Substitutions in a minibinder against ribosomal protein uL11

The binder covered a stretch of large ribosomal subunit protein uL11 from Liberibacter asiaticus comprising an exposed strand edge, the alanine-rich face of an adjacent helix, and a partly hydrophobic patch nearby. All structures and outcomes here were computed, and none has been tested experimentally.

Target sequence: AKVVSRIVKLQIESGSAKPSPPVGPAIGQAGIPIMAFCKAFNAATEGMEKGIPIPTTVTCYKDKSFTFTMSQPPVSFFLKKEVGIKSGSKLPGKESCGSITRENIRKIAQLKMQDMGAIDIEGAMRMVEGSACSMGISVVD

Starting binder, 73 residues: QAFPLPPGFRRVYIEVDEDGHFILIIPEEDEGGRIIARVIVPKTIEELRAAIEAEEDPEIREALLRLLEELEQ

Modelled complex:
Amino acid sequence: AKVVSRIVKLQIESGSAKPSPPVGPAIGQAGIPIMAFCKAFNAATEGMEKGIPIPTTVTCYKDKSFTFTMSQPPVSFFLKKEVGIKSGSKLPGKESCGSITRENIRKIAQLKMQDMGAIDIEGAMRMVEGSACSMGISVVD
Amino acid sequence: QAFPLPPGFRRVYIEVDEDGHFILIIPEEDEGGRIIARVIVPKTIEELRAAIEAEEDPEIREALLRLLEELEQ
Repeated sequence: AKVVSRIVKLQIESGSAKPSPPVGPAIGQAGIPIMAFCKAFNAATEGMEKGIPIPTTVTCYKDKSFTFTMSQPPVSFFLKKEVGIKSGSKLPGKESCGSITRENIRKIAQLKMQDMGAIDIEGAMRMVEGSACSMGISVVD
Repeated sequence: QAFPLPPGFRRVYIEVDEDGHFILIIPEEDEGGRIIARVIVPKTIEELRAAIEAEEDPEIREALLRLLEELEQ
């Protein structure tokens, strides 16, 4: 059986894994070939829109093989993309920086349900709405 | 327009790095629907073949053998 040597958690933009920081040092310290990881990540994200932040967990084994898992982008990414902003409000609760429909909240919740630990769509939607409020995004119908 | 999805790779890959080493990429899906990539870095074609033959999933093994034949051509 393989022995886990290290677990590395990174957020890497789709199609954009390169041996430069932060990927190179993090992967290199784990002792696995940096270029093998970069090629594998870029192959795994082939065919999707480039530049999407992907939360990635790399499990490194002592024999220098590795696995990685990718989860859905952060809720904040989906919210920013749908609203058309680059960052949230500096004064959440006092200044709105955009609005989002409840229908779009549902779509985001469905994509993120597996990652959120929610037991149903209603709970996932409440978590996404909470994130929107924290960012200063208004929910409309 | 659909939201961005998890990476959707549906196939196996065999790549060759600058040093002539092999990179074997096997996508899997865990029980929660997350995509897992398993990566093996054989140094020789003999090691690559051994890794491919060790694959338990016959569909994956057959696809990798097909790619290996293309590499050897």

Initially, the binder's third strand paired with the target's edge strand, with Ile35, Ala37 and Val39 hydrogen-bonding through the backbone to target Met70, Phe68 and Phe66. Binder Tyr13, Ile23 and Ile25 lay against the helix, and Phe3, in the N-terminal loop, reached target Phe78. This design was the first running best.

P4K+L5R+R38D had a strongly negative predicted effect. Binder Pro4 and Leu5 had grazed target Gln72, and Arg38 had rested on target Thr67. The variant could not be placed reliably, so its contacts could not say which new charge mattered.

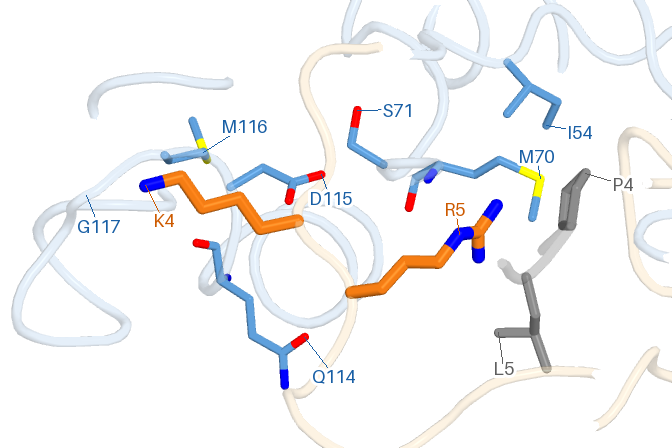
L5R and P4K, overlaid on the earlier pose near target Ile54, Met70, Ser71 and Gln114, with old side chains gray, new ones orange and target residues blue. These views use one predicted model apiece and draw its polar contacts as dashes; only those that persist from model to model count as bonds in the text.

I36V left predicted binding essentially unchanged and was not kept. In the third strand, valine met target Thr69 as isoleucine had, suggesting that the smaller beta-branched side chain sufficed.

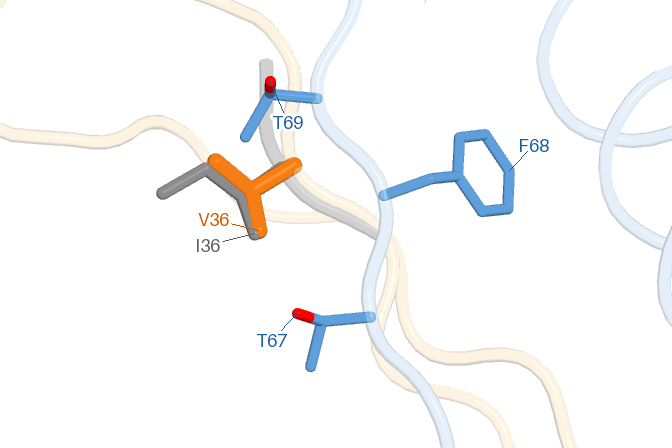
I36V beside target Thr67, Phe68 and Thr69.

For P7V, the predicted effect was neutral. Neither residue at this loop position made lasting contact with the target, and proline stayed.

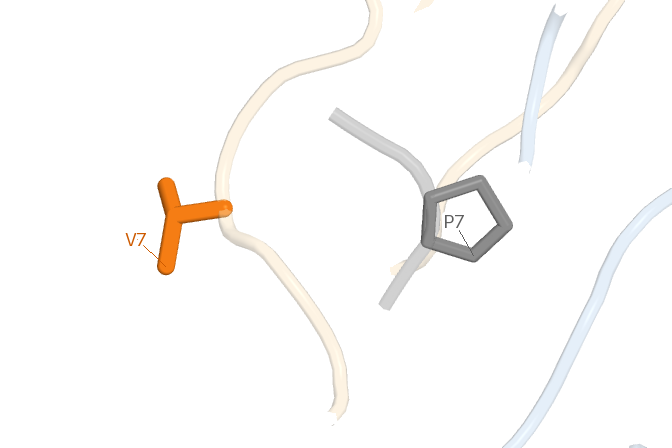
P7V, with the old binder overlaid on the new pose and no target residue close enough to draw.

E15M also made no appreciable predicted difference. In the first strand, methionine reached target Lys39, whereas glutamate had lacked a steady partner. Binder Leu5 and Ile36 gained contacts too, but the running best stood.

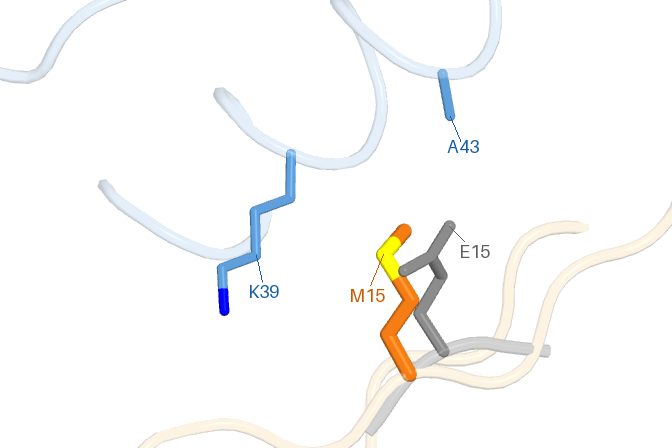
E15M beside target Lys39 and Ala43.

D17P+G33A+I36V was predicted to bind more weakly. Binder Asp17 had brushed target Lys39, and Gly33 target Gln114, but the variant's pose was too uncertain to interpret. Since I36V alone was neutral, suspicion fell on the other substitutions, both of which restrict the backbone.

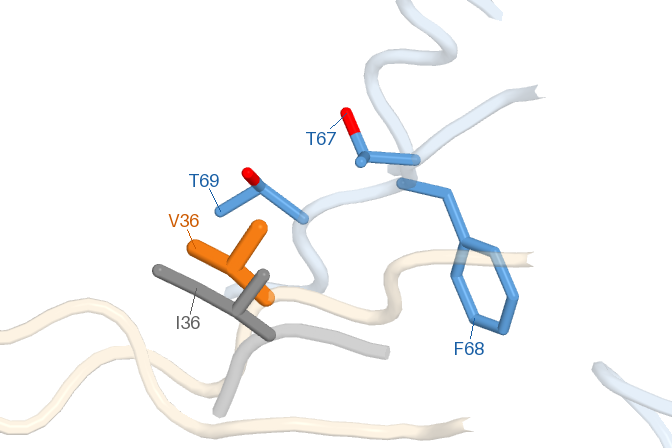
I36V with target Thr67, Phe68 and Thr69.

With E15M+I25M the predicted effect was positive, and this became the running best. In the second strand, Ile25 had contacted target Ala40, whereas Met25 extended to Ala44 and Phe68 as well. Binder Met15 settled on target Ala43. Alanines leave room on a helix face for long, flexible side chains. Because E15M alone was neutral, the gain probably came from Met25 or from the pair.

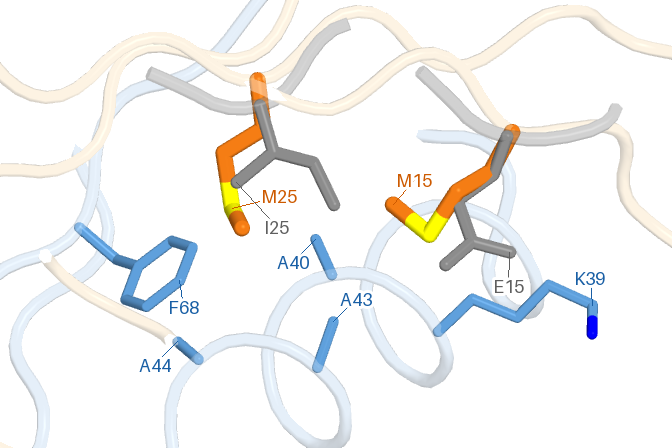
I25M and E15M against target Lys39, Ala40, Ala43, Ala44 and Phe68.

R11S+I23L was predicted to bind more weakly than this new running best. Serine lost Arg11's glancing contact with target Glu46. In the second strand, Leu23 kept target Ala36 but exchanged Lys39 for Ala40, and binder Tyr13 lost a hydrogen bond to the target helix. Either substitution could have been responsible.

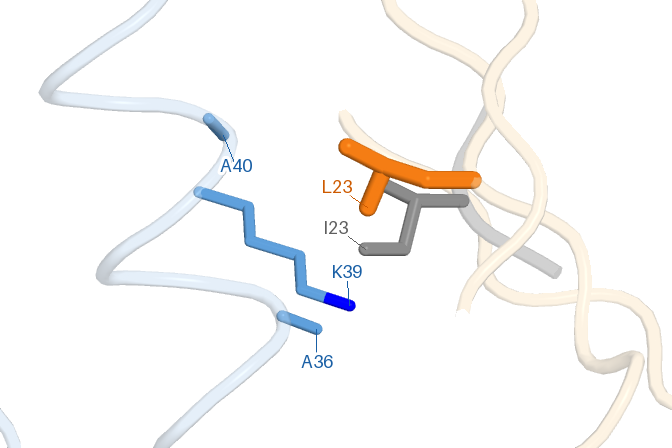
I23L against target Ala36, Lys39 and Ala40.

The predicted effect of I23L+I36V+V41P was sharply negative. Binder Leu23 and Asp17 both let go of target Lys39, Val36 lost target Thr67, and Pro41 lay on target Ser65 where valine had met Ala36. The grip on the helix seemed to have loosened, though no single cause was isolated.

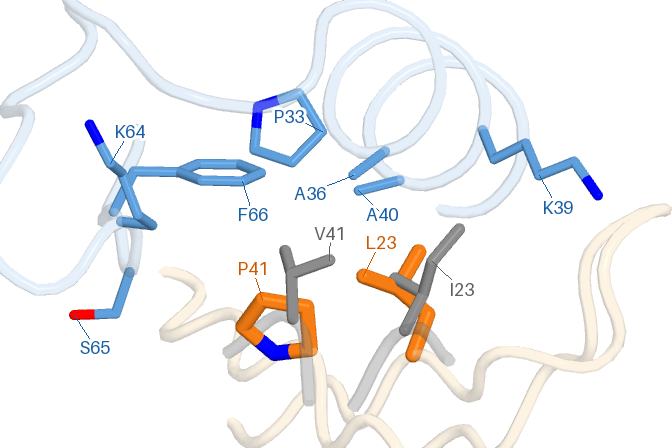
I23L and V41P near target Pro33, Ala36, Lys39, Ser65 and Phe66.

F3Y+P7L+E69R was predicted to bind more tightly and took over as the running best. Phe3 had been lying against target Met48, Ile52 and Pro73, whereas Tyr3 only skimmed Leu111. Pro7 had touched target Gly47, but Leu7 spread across Met48, Ile54, Met70, Ser71 and Gln72. Binder position 69, in the second helix, stayed off the interface. Leucine's greater hydrophobic reach was a plausible explanation, though it was never tested alone.

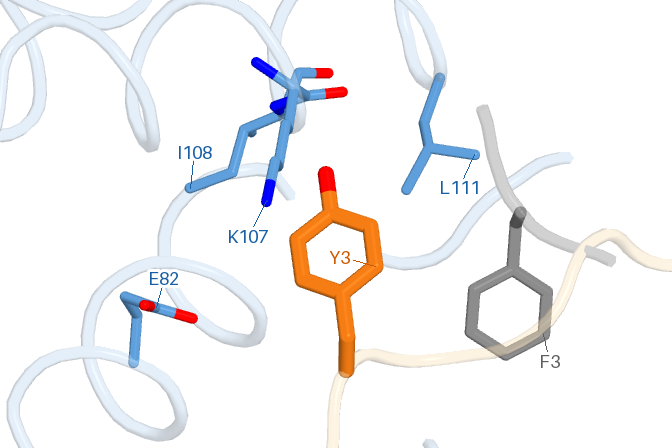
F3Y near target Glu82, Lys107, Ile108 and Leu111, with the old binder overlaid on the new pose.

A2T+P4K+V41G had a negative predicted effect. Binder position 2 remained free of the target, while Lys4 lost proline's light touch on target Leu111. Val41, just past the third strand, had covered target Pro33 and Ala36, which glycine scarcely reached. Losing that nonpolar cover may have contributed, as may Leu7's withdrawal from target Ser71 and Gln72.

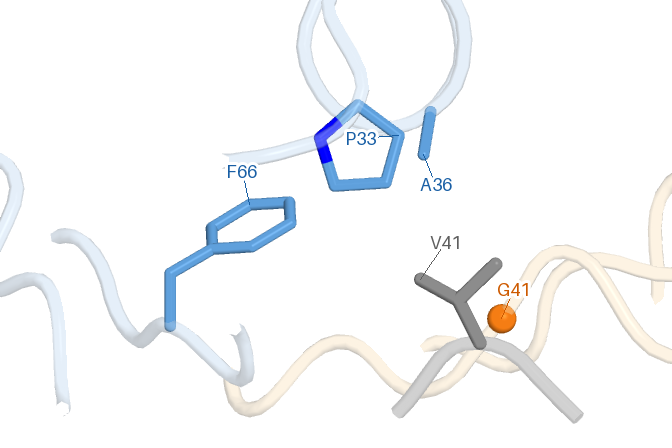
V41G beside target Pro33, Ala36 and Phe66.

I23L on its own was predicted to bind much more weakly. Leucine again traded target Lys39 for Ala40, binder Asp17 lost Lys39, and Leu7 lost target Ser71 and Gln72. Isoleucine's beta branch probably suited both the strand and the fit against the lysine's aliphatic stem. This substitution may also have contributed to the earlier losses that included it.

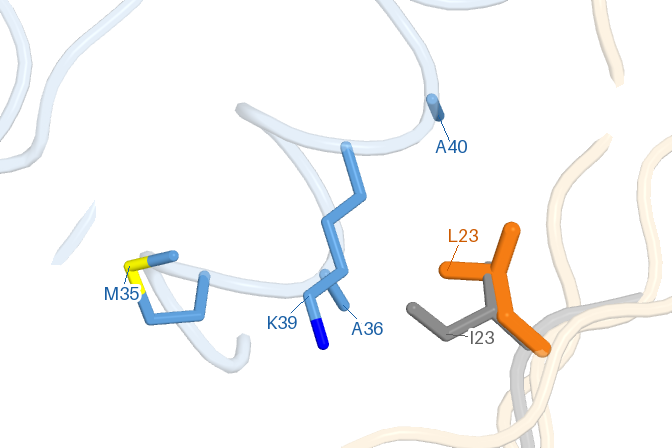
I23L with target Met35, Ala36, Lys39 and Ala40.

I35P had a large positive predicted effect and became the running best. By then Ile35, in the third strand, only grazed target Phe68, Thr69 and Met70, and proline merely brushed Thr69. Elsewhere, binder Pro4 settled onto target Gln72 and Leu111, while Leu7 lost target Met48. Proline may have stiffened the backbone favorably, but the local contacts did not explain the gain.

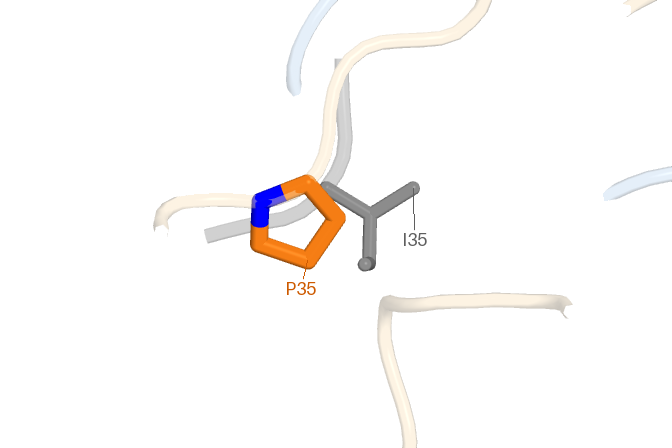
I35P, with no target residue near enough to draw.

D17N+M25V was predicted to bind more weakly. Asn17 still touched target Lys39, but without aspartate's complementary charge. Val25 hardly reached target Ala40, where methionine had spanned Ala40, Ala43, Ala44 and Phe68. Binder Arg38 also came near the like-charged target Lys2. The result fitted a need for length at position 25, although the lost charge could have mattered too.

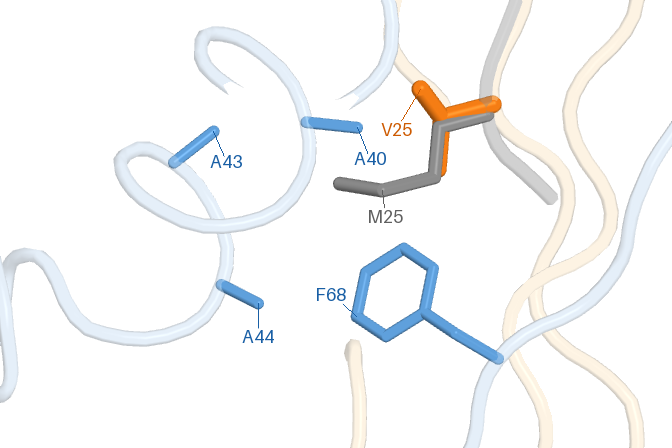
M25V facing target Ala40, Ala43, Ala44 and Phe68.

For E18Q the predicted effect was strongly negative. Binder Glu18, in a loop, had just reached target Lys39, and glutamine made no persistent contact. Binder Tyr3 and Pro4 also lost target Leu111, and Pro4 lost Gln72. Weaker attraction to the lysine was a reasonable inference, but so light a contact hardly explained the whole loss.

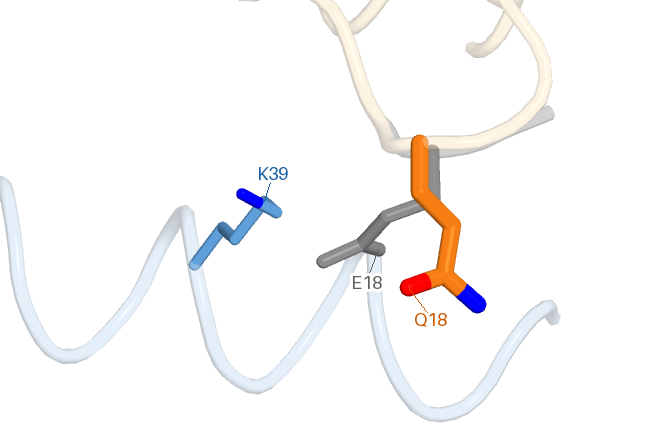
E18Q beside target Lys39.

I36T+I40T was predicted to bind more weakly. In the third strand, Thr36 hydrogen-bonded to target Thr69 where isoleucine had covered Thr67 and Thr69, and Thr40 sat more firmly on target Ser65. Backbone hydrogen bonds formed nearby, but binder Tyr3 lost target Ile52 and Phe77. The new polar contacts apparently did not repay the lost hydrophobic ones.

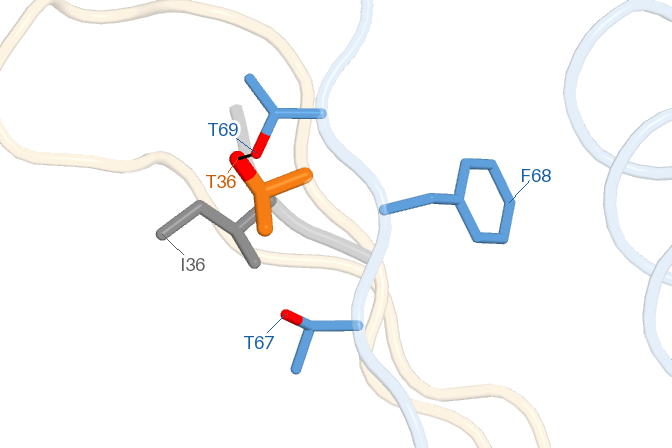
I36T beside target Thr67, Phe68 and Thr69.

P4D+I23H had a markedly negative predicted effect. The pose shifted, Asp4 gave up proline's contacts with target Gln72 and Leu111, and His23 kept target Ala36 but exchanged Lys39 for Pro33. Both substitutions put polar groups where nonpolar ones had fitted, so either could have been costly.

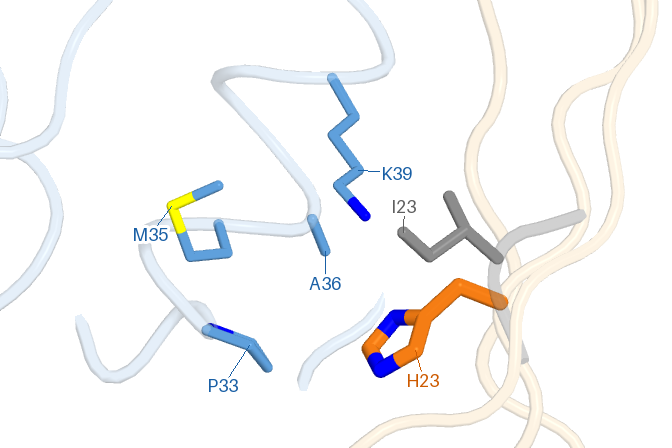
I23H near target Pro33, Met35, Ala36 and Lys39.

The best design overall carried F3Y+P7L+E15M+I25M+I35P+E69R. It was predicted to bind much more tightly than the start, with a confidently modelled interface.

Final sequence: QAYPLPLGFRRVYIMVDEDGHFILMIPEEDEGGRPIARVIVPKTIEELRAAIEAEEDPEIREALLRLLRELEQ

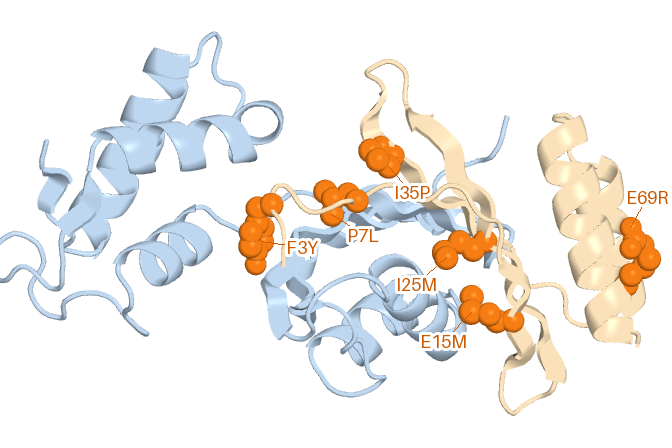
The final complex, with the target pale blue, the binder pale orange and side chains that differ from the start as orange spheres.

For this target, the predictions favored a binder that paired with the edge strand and covered the surfaces on either side. Binder Ala37 and Val39 supplied backbone hydrogen bonds to target Phe68 and Phe66, supported by a nonpolar, beta-branched residue at 36 and proline at 35. Against the helix, the favored binder residues were isoleucine at 23, long methionines at 15 and 25, valine at 41, and acidic residues at 17 and 18 near target Lys39.

In the final N-terminal loop, aromatic Tyr3 lay against target Ile52, Phe77, Phe78, Lys81 and Leu111, while nonpolar Pro4, Leu5 and Leu7 gathered around target Gln72. The clearest things to avoid, on these predictions, were leucine at binder position 23 and neutralizing Glu18. Charges at 4, histidine at 23, a short side chain at 25, threonines at 36 and 40, and glycine or proline at 41 also looked unfavorable, though each was tried only alongside other substitutions.